# Designing a minibinder against BMI-1

How can a small protein cover an oily surface without stranding the polar groups scattered across it? This site on Polycomb complex protein BMI-1-A mixes leucine, isoleucine and methionine with charged and hydrogen-bonding residues. Burying hydrocarbon is generally favorable, but a polar group taken out of water needs a new partner.

Target sequence: MSLLKMPLQQLNPHIMCVLCAGYLVDATTIIECLHSFCRSCIVKYLQSSHHCPVCDAEVHKTKPLLHIRPDRPLQDIVNKLVPGLVYDETQSPPGIRRKDRKRRHCSHR

Starting binder sequence: MSDEIYVDLPDLIEVIILLAKLFDEAEEQLKKSKDKGDDEEAEKYLQKRMKIYSSIIKAMIKFLLNNFLNKQ

In silico complex, binder last:
Amino acid sequence: MSLLKMPLQQLNPHIMCVLCAGYLVDATTIIECLHSFCRSCIVKYLQSSHHCPVCDAEVHKTKPLLHIRPDRPLQDIVNKLVPGLVYDETQSPPGIRRKDRKRRHCSHR
Amino acid sequence: MSDEIYVDLPDLIEVIILLAKLFDEAEEQLKKSKDKGDDEEAEKYLQKRMKIYSSIIKAMIKFLLNNFLNKQ
Repeated sequence: MSLLKMPLQQLNPHIMCVLCAGYLVDATTIIECLHSFCRSCIVKYLQSSHHCPVCDAEVHKTKPLLHIRPDRPLQDIVNKLVPGLVYDETQSPPGIRRKDRKRRHCSHR
Repeated sequence: MSDEIYVDLPDLIEVIILLAKLFDEAEEQLKKSKDKGDDEEAEKYLQKRMKIYSSIIKAMIKFLLNNFLNKQ
């Protein structure tokens, strides 16, 4: 009975991954521009582009994967705001994709 | 995605406290960078992180005010 129904419009730019249109899973942030994505989404994206999907800033000329960092504080925020997203057996997805089927907001399966 | 999320009040407050701690940490790192006369680019990134944290805090506080004050 203590649940609050928070509108997402003001929060979504900070807690959603534009690549999968879902909430962040293993939030990963580009150092250059501080835009954040699911780790699997940005790793896959940077295989074919060296630019940020949001602002088109160059991440790195040759090795963009060295210029992204896990963002555990941001993931903690997402997990507290969207508990159905992170409710699985392990708090983080160590590749257990067959157990991650309820309210998945990252479509990288 | 303009849907709503469901969050209980204790978790929401916990997120605000976490954001405030992150803001303070970034502010402290910015002071250390200015004291050393370090990289201006690093200072810009710290200022950006502070702005992101404060934007999220503002959104959450605005929601709380609307939820508890405007529902009366």

All structures and binding effects here are computed predictions, and experiments might show something different. The 72-residue binder has two helices and a short strand, and it begins without a reliable placement on the target. Every mutation is in the binder, and each trial is made from, and compared with, the best design so far.

## Trial 1

Leu9→Ile, Tyr45→Ala and Phe68→His: keep or toss, as far as binding goes?

Prediction: Toss; computed binding worsens. The first helix exchanges one leucine for its isomer, while the second gives up two large hydrophobic rings. Neither design has a dependable bound structure, so contacts cannot explain the decline.

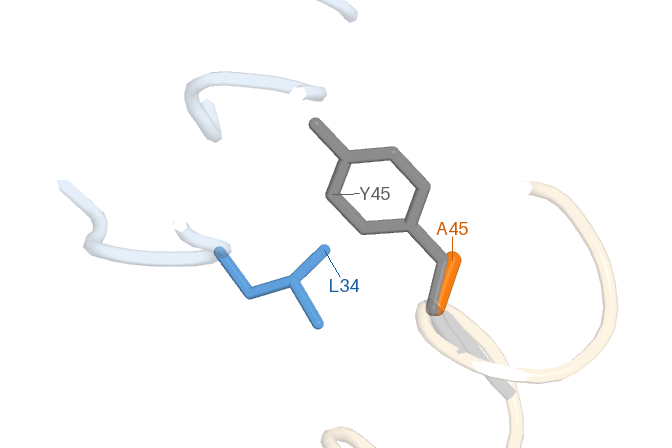
Tyr45→Ala near target Leu34, with the old binder laid onto the new pose; close-ups show the old side chain in gray, the new in orange and target residues in blue. Here and below, any dashes link polar atoms that lie close in one sampled model; the description keeps to bonds found in a majority of the models.

## Trial 2

Does binding rise after Glu14→Ser and Ala59→Met?

Prediction: No, it is expected to fall. The first helix loses a negative charge and the second gains a long, flexible side chain. With the binder's placement still uncertain, the cause is unclear. The starting design stays.

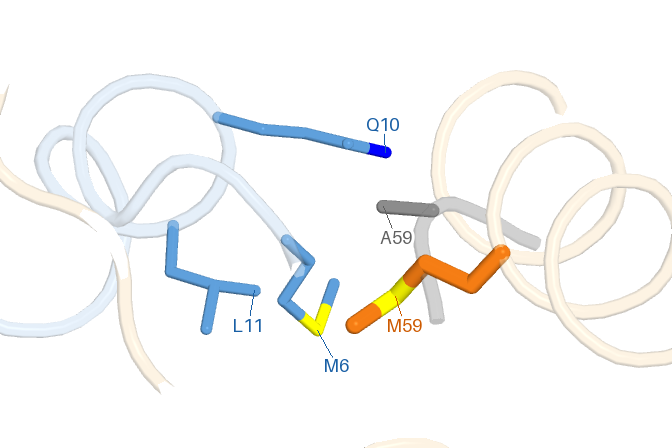
Ala59→Met beside target Met6, Gln10 and Leu11.

## Trial 3

What impact do Glu4→Pro and Phe63→His have on binding strength?

Prediction: Modelled binding strength increases, and the binder now takes up a defined position. His63, on the second helix, hydrogen-bonds to the backbone of target Lys5 and to target Gln10, while lying against target Met6, Pro7 and Gln10. Pro4, in a loop, only grazes target Gln9.

Histidine offers a flat ring, as phenylalanine does, but adds nitrogens that can pair with polar groups. That is a plausible source of the gain, though the mutations are not tested apart. Both are carried forward.

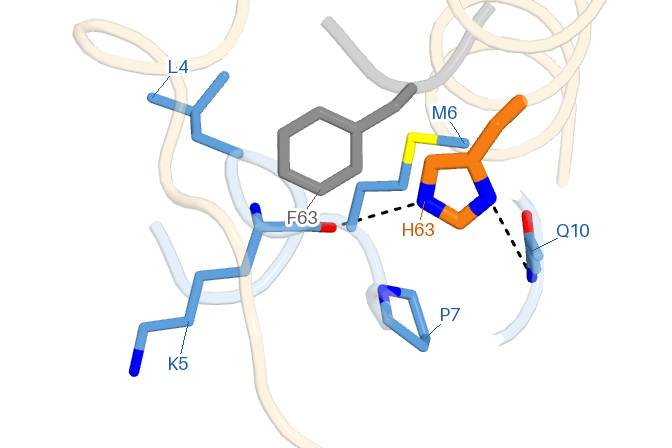
Phe63→His among target Lys5, Met6, Pro7 and Gln10.

## Trial 4

Is binding increased, decreased or unchanged by Val15→Met and Tyr45→Leu?

Prediction: Decreased, as computed. Beforehand, Val15 on the first helix rests against target Lys80 and Leu81, and Tyr45 on the second covers target Leu34. The variant cannot be placed reliably and is dropped. Both replacements are hydrophobic, which suggests that shape matters at one or both positions.

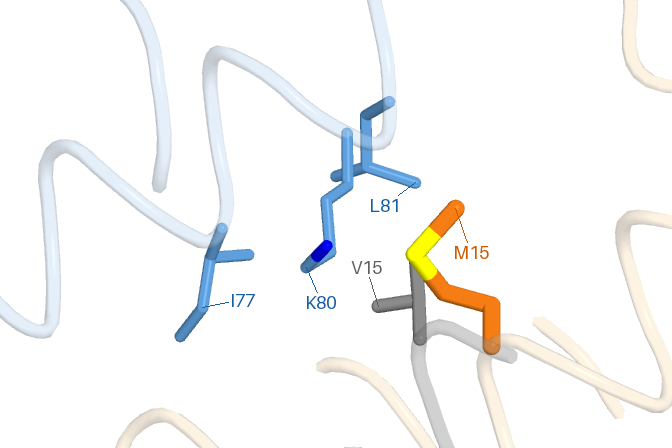
Val15→Met near target Ile77, Lys80 and Leu81.

## Trial 5

Would the Ala59→Thr variant be preferred over the best design so far?

Prediction: Yes, it is predicted to bind better. Ala59, on the second helix, scarcely reaches target Met6, Leu11 and His14, whereas threonine settles against target Leu11. Its modest extra bulk probably fills space that alanine leaves open. This lone mutation earns the credit and is kept.

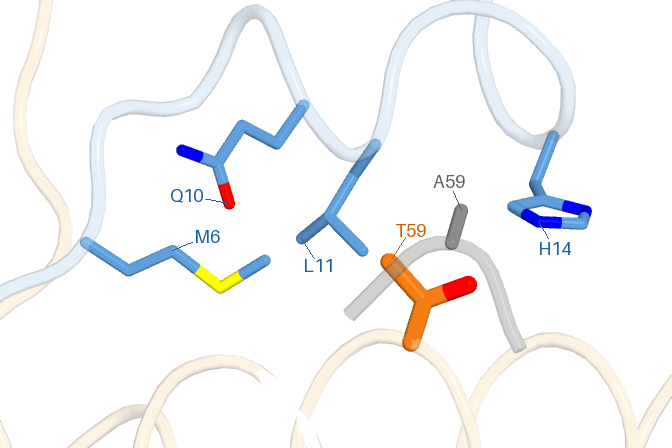
Ala59→Thr with target Met6, Gln10, Leu11 and His14.

## Trial 6

Tyr6→Phe and Val7→Asn: keep or toss?

Prediction: Toss; modelled binding worsens sharply. Both sit in the binder's strand, where Tyr6 lies against target Lys5 and Pro7. Val7 makes a backbone hydrogen bond with target Met6 and contacts target Leu8 and Leu81. The variant has no trustworthy bound arrangement. A polar amide between two leucines is a likely cost, although losing the tyrosine hydroxyl may contribute.

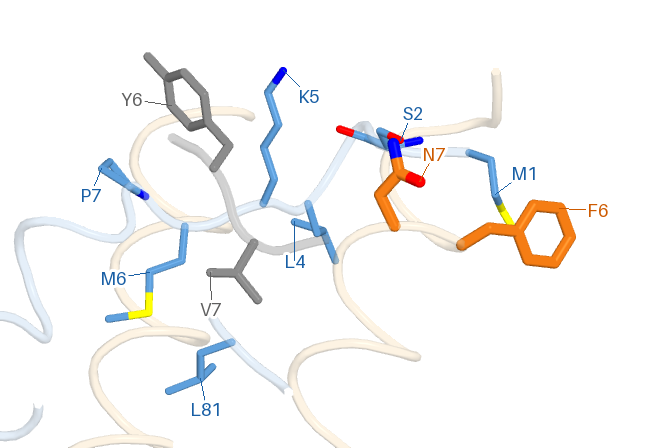
Val7→Asn and Tyr6→Phe, laid onto the earlier pose, near target Lys5, Met6, Pro7 and Leu81.

## Trial 7

Does binding rise after Leu9→Thr, Ile56→Phe and Leu64→Ile?

Prediction: Yes, predicted binding rises. On the second helix, Ile56 contacts only target His14, but Phe56 also reaches target Ile15, Ile77 and Leu81. On the first, Thr9 keeps the backbone pairing with target Leu4 and trades leucine's packing for another hydrogen bond to that backbone. Position 64 makes no lasting contact in either form.

Elsewhere, binder Val15 gains contact with target Ile77 and binder Thr59 with target His14, while binder Met60 leaves target Leu81. The broad ring and the added hydrogen bond could each help. All three mutations are carried forward.

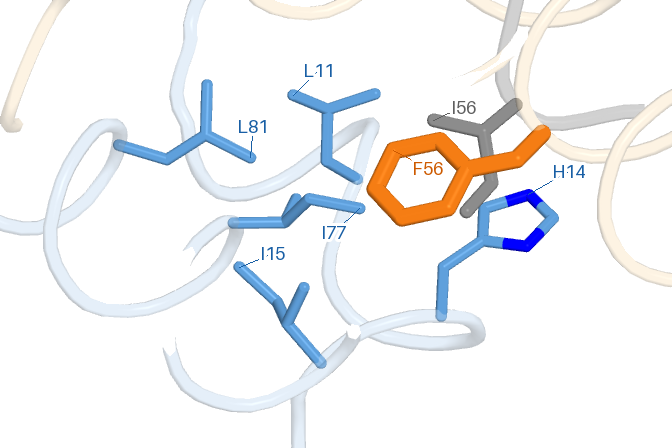
Ile56→Phe among target Leu11, His14, Ile15, Ile77 and Leu81.

## Trial 8

What does Leu12→Asn do to binding strength?

Prediction: Computed binding strength decreases greatly. Leu12, on the first helix, presses against target Met6. Asn12 finds no stable partner, and the binder sits differently on the target. The side chains are similar in size, so the loss probably reflects an amide's poor match to oily methionine. Leucine stays.

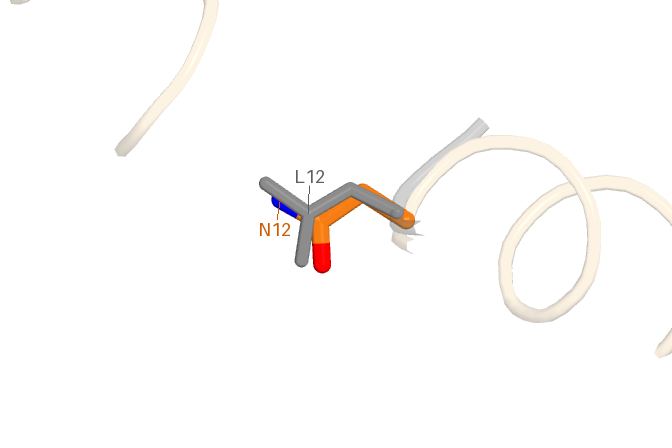
Leu12→Asn, with the old binder laid onto the new pose.

## Trial 9

How should binding after Leu19→Ile and Met60→Gln be classified: increased, decreased or unchanged?

Prediction: Decreased, by a large computed margin. Position 19, on the first helix, contacts target Ile77 either way. On the second, Met60 lies against target Leu11, but Gln60 only brushes it and target Met6. Binder Val15 also loses target Ile77, and binder Thr59 no longer presses on target His14. Polar glutamine may loosen this hydrophobic cluster, though isoleucine's branching could also disturb it. Neither mutation is kept.

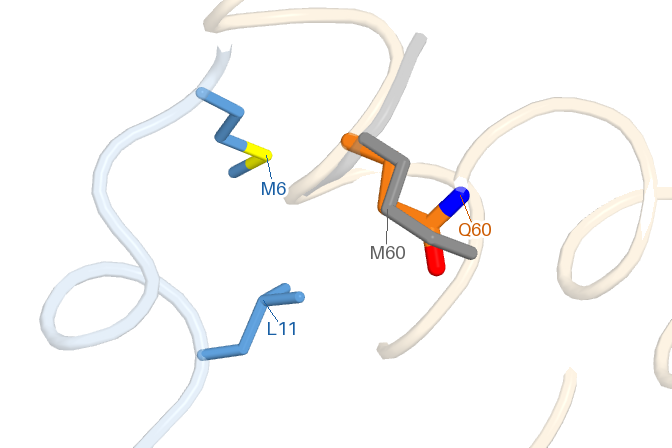
Met60→Gln beside target Met6 and Leu11.

## Trial 10

Would a variant with Ile5→Met and Val7→Trp be preferred for engaging the target?

Prediction: No, the best design so far is expected to bind far better. Its loop residue Ile5 and strand residue Val7 pair with the backbones of target Leu8 and Met6, respectively. In the variant, those partners shift to target Met6 and Leu4.

Trp7 adds a hydrogen bond to the backbone of target Leu81, but binder Tyr6 loses target Pro7, and binder His63 loses its bond to target Lys5. The bulky indole may force the strand out of register. The variant is discarded.

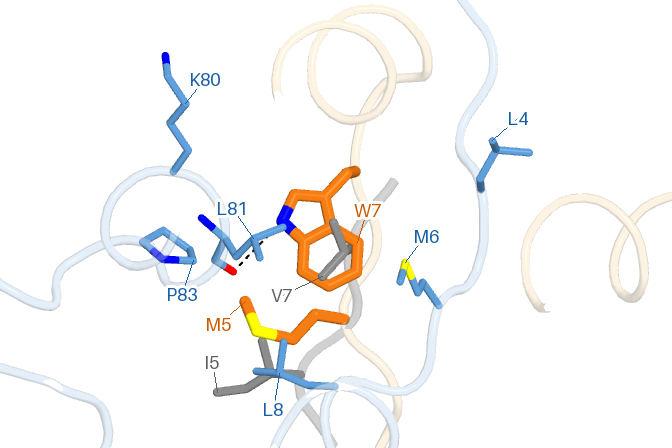
Val7→Trp and Ile5→Met near target Leu4, Met6, Leu8 and Leu81.

## Trial 11

Asp8→Pro, Arg49→Lys and His63→Phe: keep or toss?

Prediction: Toss; predicted binding is much worse. Beforehand, Asp8 in the strand only skims target Leu4 and Lys5, Arg49 on the second helix contacts target Leu34 and forms a salt bridge with target Asp71, and His63 hydrogen-bonds to target Lys5 and Gln10. Afterward, no convincing complex emerges. Any of the three could be responsible: proline can disrupt a strand, lysine shortens the charge's reach, and phenylalanine cannot make histidine's hydrogen bonds.

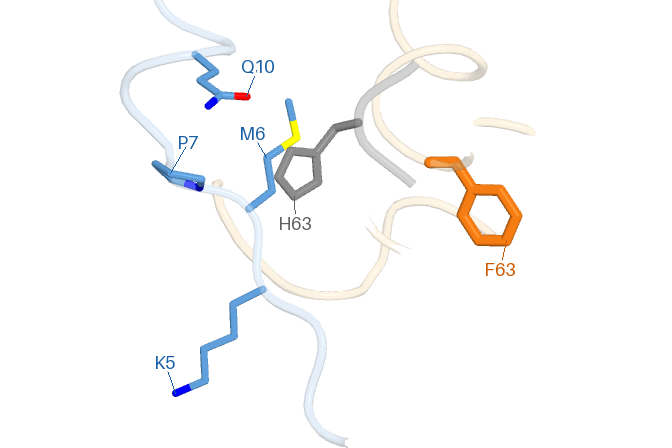
His63→Phe, laid onto the earlier pose, with target Lys5, Met6, Pro7 and Gln10.

## Trial 12

Does binding rise after Glu14→Trp and Phe56→Thr?

Prediction: No, modelled binding falls steeply. Trp14 still touches target Lys80 but cannot form glutamate's salt bridge, which binder Asp11 takes over. Thr56 hardly reaches target His14 and gives up the ring's contacts with target Ile15, Ile77 and Leu81. Binder Thr59 and His63 also lose hydrogen bonds to target His14 and Lys5, respectively. Since the salt bridge is replaced, the vacated hydrophobic pocket seems the likelier cause. Both mutations are rejected.

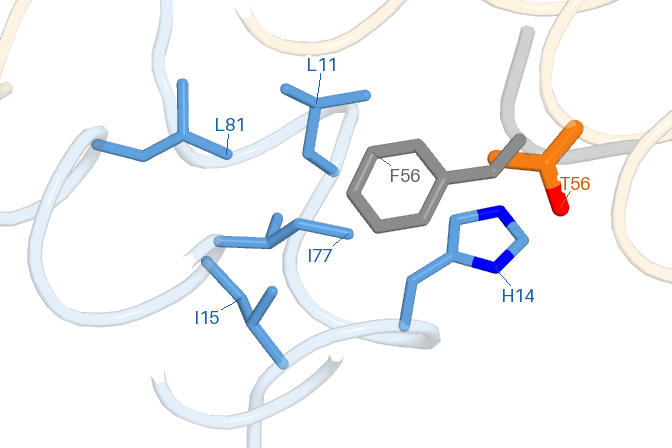
Phe56→Thr with target His14, Ile15, Ile77 and Leu81.

## Trial 13

How do Phe56→Tyr and His63→Ala affect binding strength?

Prediction: Expected binding strength decreases. Tyr56 stays against target His14, hydrogen-bonds to its backbone and meets target Leu74, but leaves target Ile15, Ile77 and Leu81. Ala63 touches target Gln10 without either of histidine's hydrogen bonds. The hydroxyl may draw the ring away from its oily neighbors, a cost that cannot be separated from the loss at position 63. The best design so far stands.

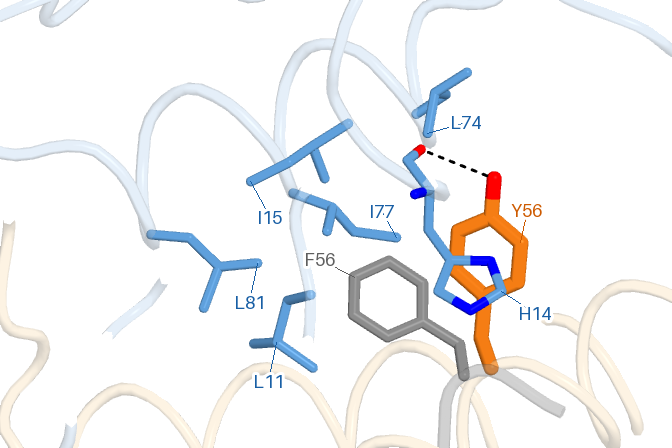
Phe56→Tyr among target His14, Ile15, Leu74, Ile77 and Leu81.

## Trial 14

Do Asp11→Thr and Leu18→Met leave binding increased, decreased or unchanged?

Prediction: Increased, as modelled. Both sit on the first helix. Asp11 has no consistent partner, whereas Thr11 rests against target Lys80. Leu18 meets only target Ile77, while Met18 spans target Asp76, Ile77 and Lys80. Binder Lys71 also gains a hydrogen bond to target Ser2, and binder Val15 loses target Ile77.

Even charged residues have hydrocarbon segments, and threonine's methyl group and methionine's flexible chain may cover them more fully. The pair is carried forward.

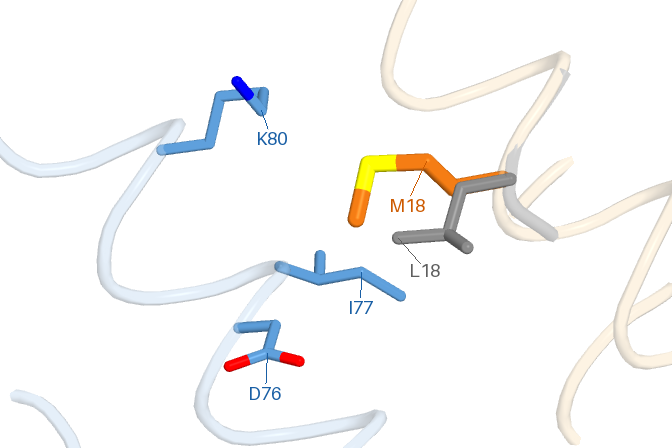
Leu18→Met beside target Asp76, Ile77 and Lys80.

## Trial 15

Would a variant with Met18→Tyr, Ser55→Leu and Ile64→Lys be preferred?

Prediction: No, the best design so far has much stronger predicted binding. Its Met18 lies across target Asp76, Ile77 and Lys80, while Ser55 and Ile64, on the second helix, just graze target His14 and Leu4, respectively. The variant's position is unresolved, and it is dropped. A rigid ring at 18 or added bulk at 55 might crowd the interface, but the contacts single out no cause.

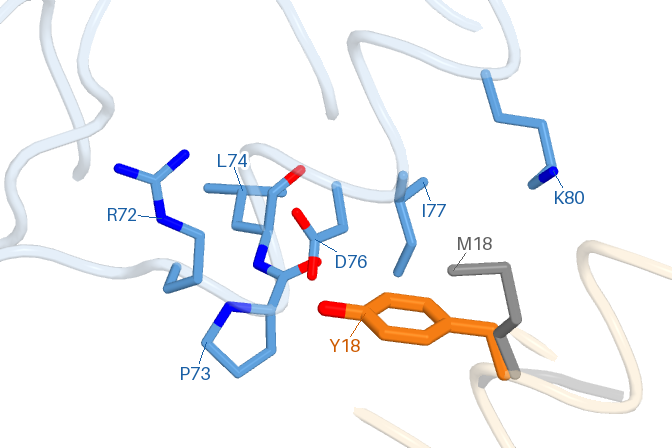
Met18→Tyr, laid onto the earlier pose, near target Pro73, Asp76, Ile77 and Lys80.

## Trial 16

Pro4→Lys, Val7→Trp and Asp8→Tyr: keep or toss?

Prediction: Toss; computed binding worsens greatly, and the binder no longer docks reliably. Pro4 and Asp8 have little or no contact to lose, whereas Val7 fits against target Leu8 and Leu81. Together with trial 10, this suggests that tryptophan is too large here, although neither trial tests it alone.

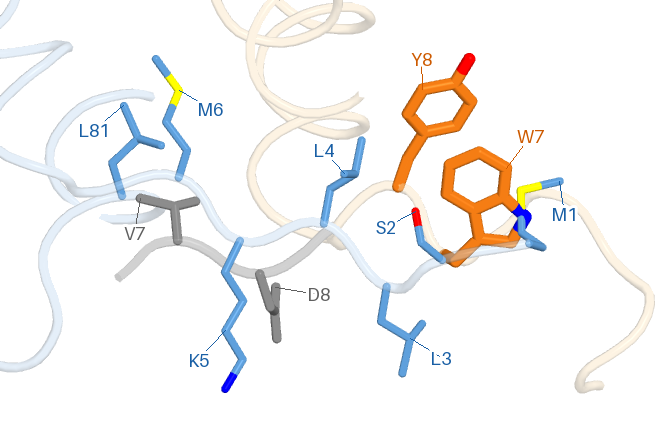
Val7→Trp and Asp8→Tyr, laid onto the earlier pose, near target Leu4, Lys5, Met6 and Leu81.

## Trial 17

Does binding rise after Val7→Asp and Leu12→His?

Prediction: No, it is predicted to fall a long way. Val7 pairs with the backbone of target Met6 and contacts target Leu8 and Leu81, while Leu12 leans on that same methionine. Neither replacement holds a contact, and the binder changes position. Burying charged or polar groups here is probably costly, in line with trials 6 and 8. Valine and leucine stay.

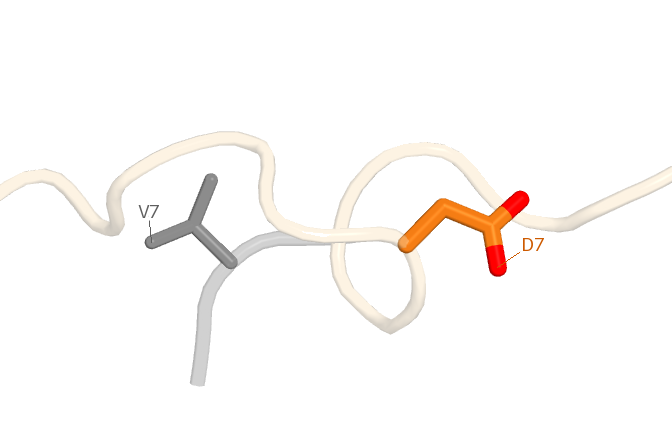
Val7→Asp, with the old binder laid onto the new pose.

## Trial 18

What impact do Leu22→Lys and Ser55→Ala have on binding strength?

Prediction: Modelled binding strength decreases sharply. Leu22, on the first helix, covers target Pro73, and Ser55 lightly touches target His14. The variant has no dependable placement and is discarded. Putting a charge against proline's nonpolar ring is a plausible cause, but trial 15 also replaces Ser55 and fares badly, so the serine may matter more than its contact suggests.

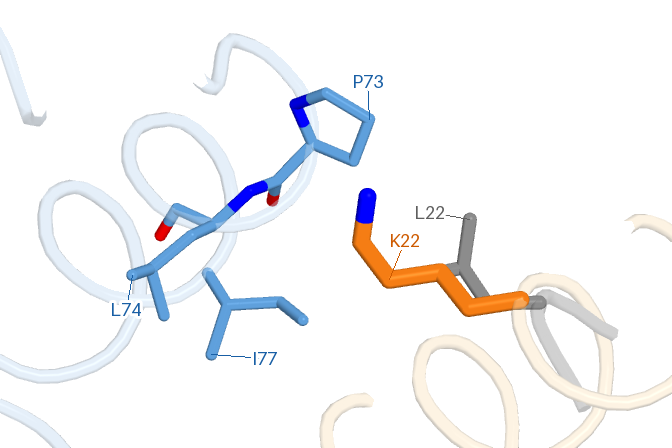
Leu22→Lys, laid onto the earlier pose, near target Pro73, Leu74 and Ile77.

## The resulting design

The best design overall comes from trial 14: MSDPIYVDTPTLIEVIIMLAKLFDEAEEQLKKSKDKGDDEEAEKYLQKRMKIYSSFIKTMIKHILNNFLNKQ

It carries Glu4→Pro, Leu9→Thr, Asp11→Thr, Leu18→Met, Ile56→Phe, Ala59→Thr, Phe63→His and Leu64→Ile. Its interface is modelled with confidence, and its predicted binding is far better than that of the starting design.

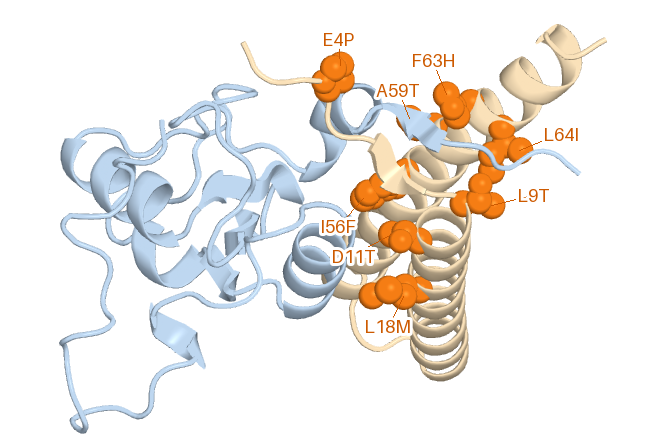
The whole final complex, with the target in pale blue, the binder in pale orange and side chains that differ from the start as orange spheres.

## What this target wants from a binder

The predictions favor a closely fitted hydrophobic center. Binder Phe56 spans target His14, Ile15, Ile77 and Leu81, with a small threonine at 59 against target Leu11 and His14. A compact valine at 7 suits the strand pairing, and leucine at 12 covers target Met6. Along the first helix, nonpolar Val15, Met18, Leu19 and Leu22 follow the target's helix from Pro73 to Leu81.

Around that center, they favor polar groups with specific partners: binder Thr9 with the backbone of target Leu4, binder His63 with target Gln10 and the backbone of target Lys5, binder Glu14 with target Lys80, and binder Arg49 with target Asp71.

They disfavor polar replacements at binder positions 7, 12, 22 and 60, tryptophan at 7, a small or hydroxyl-bearing residue at 56, and removal of histidine at 63. Only Ala59→Thr and Leu12→Asn are tested alone, so the other preferences are inferences from mutations made together.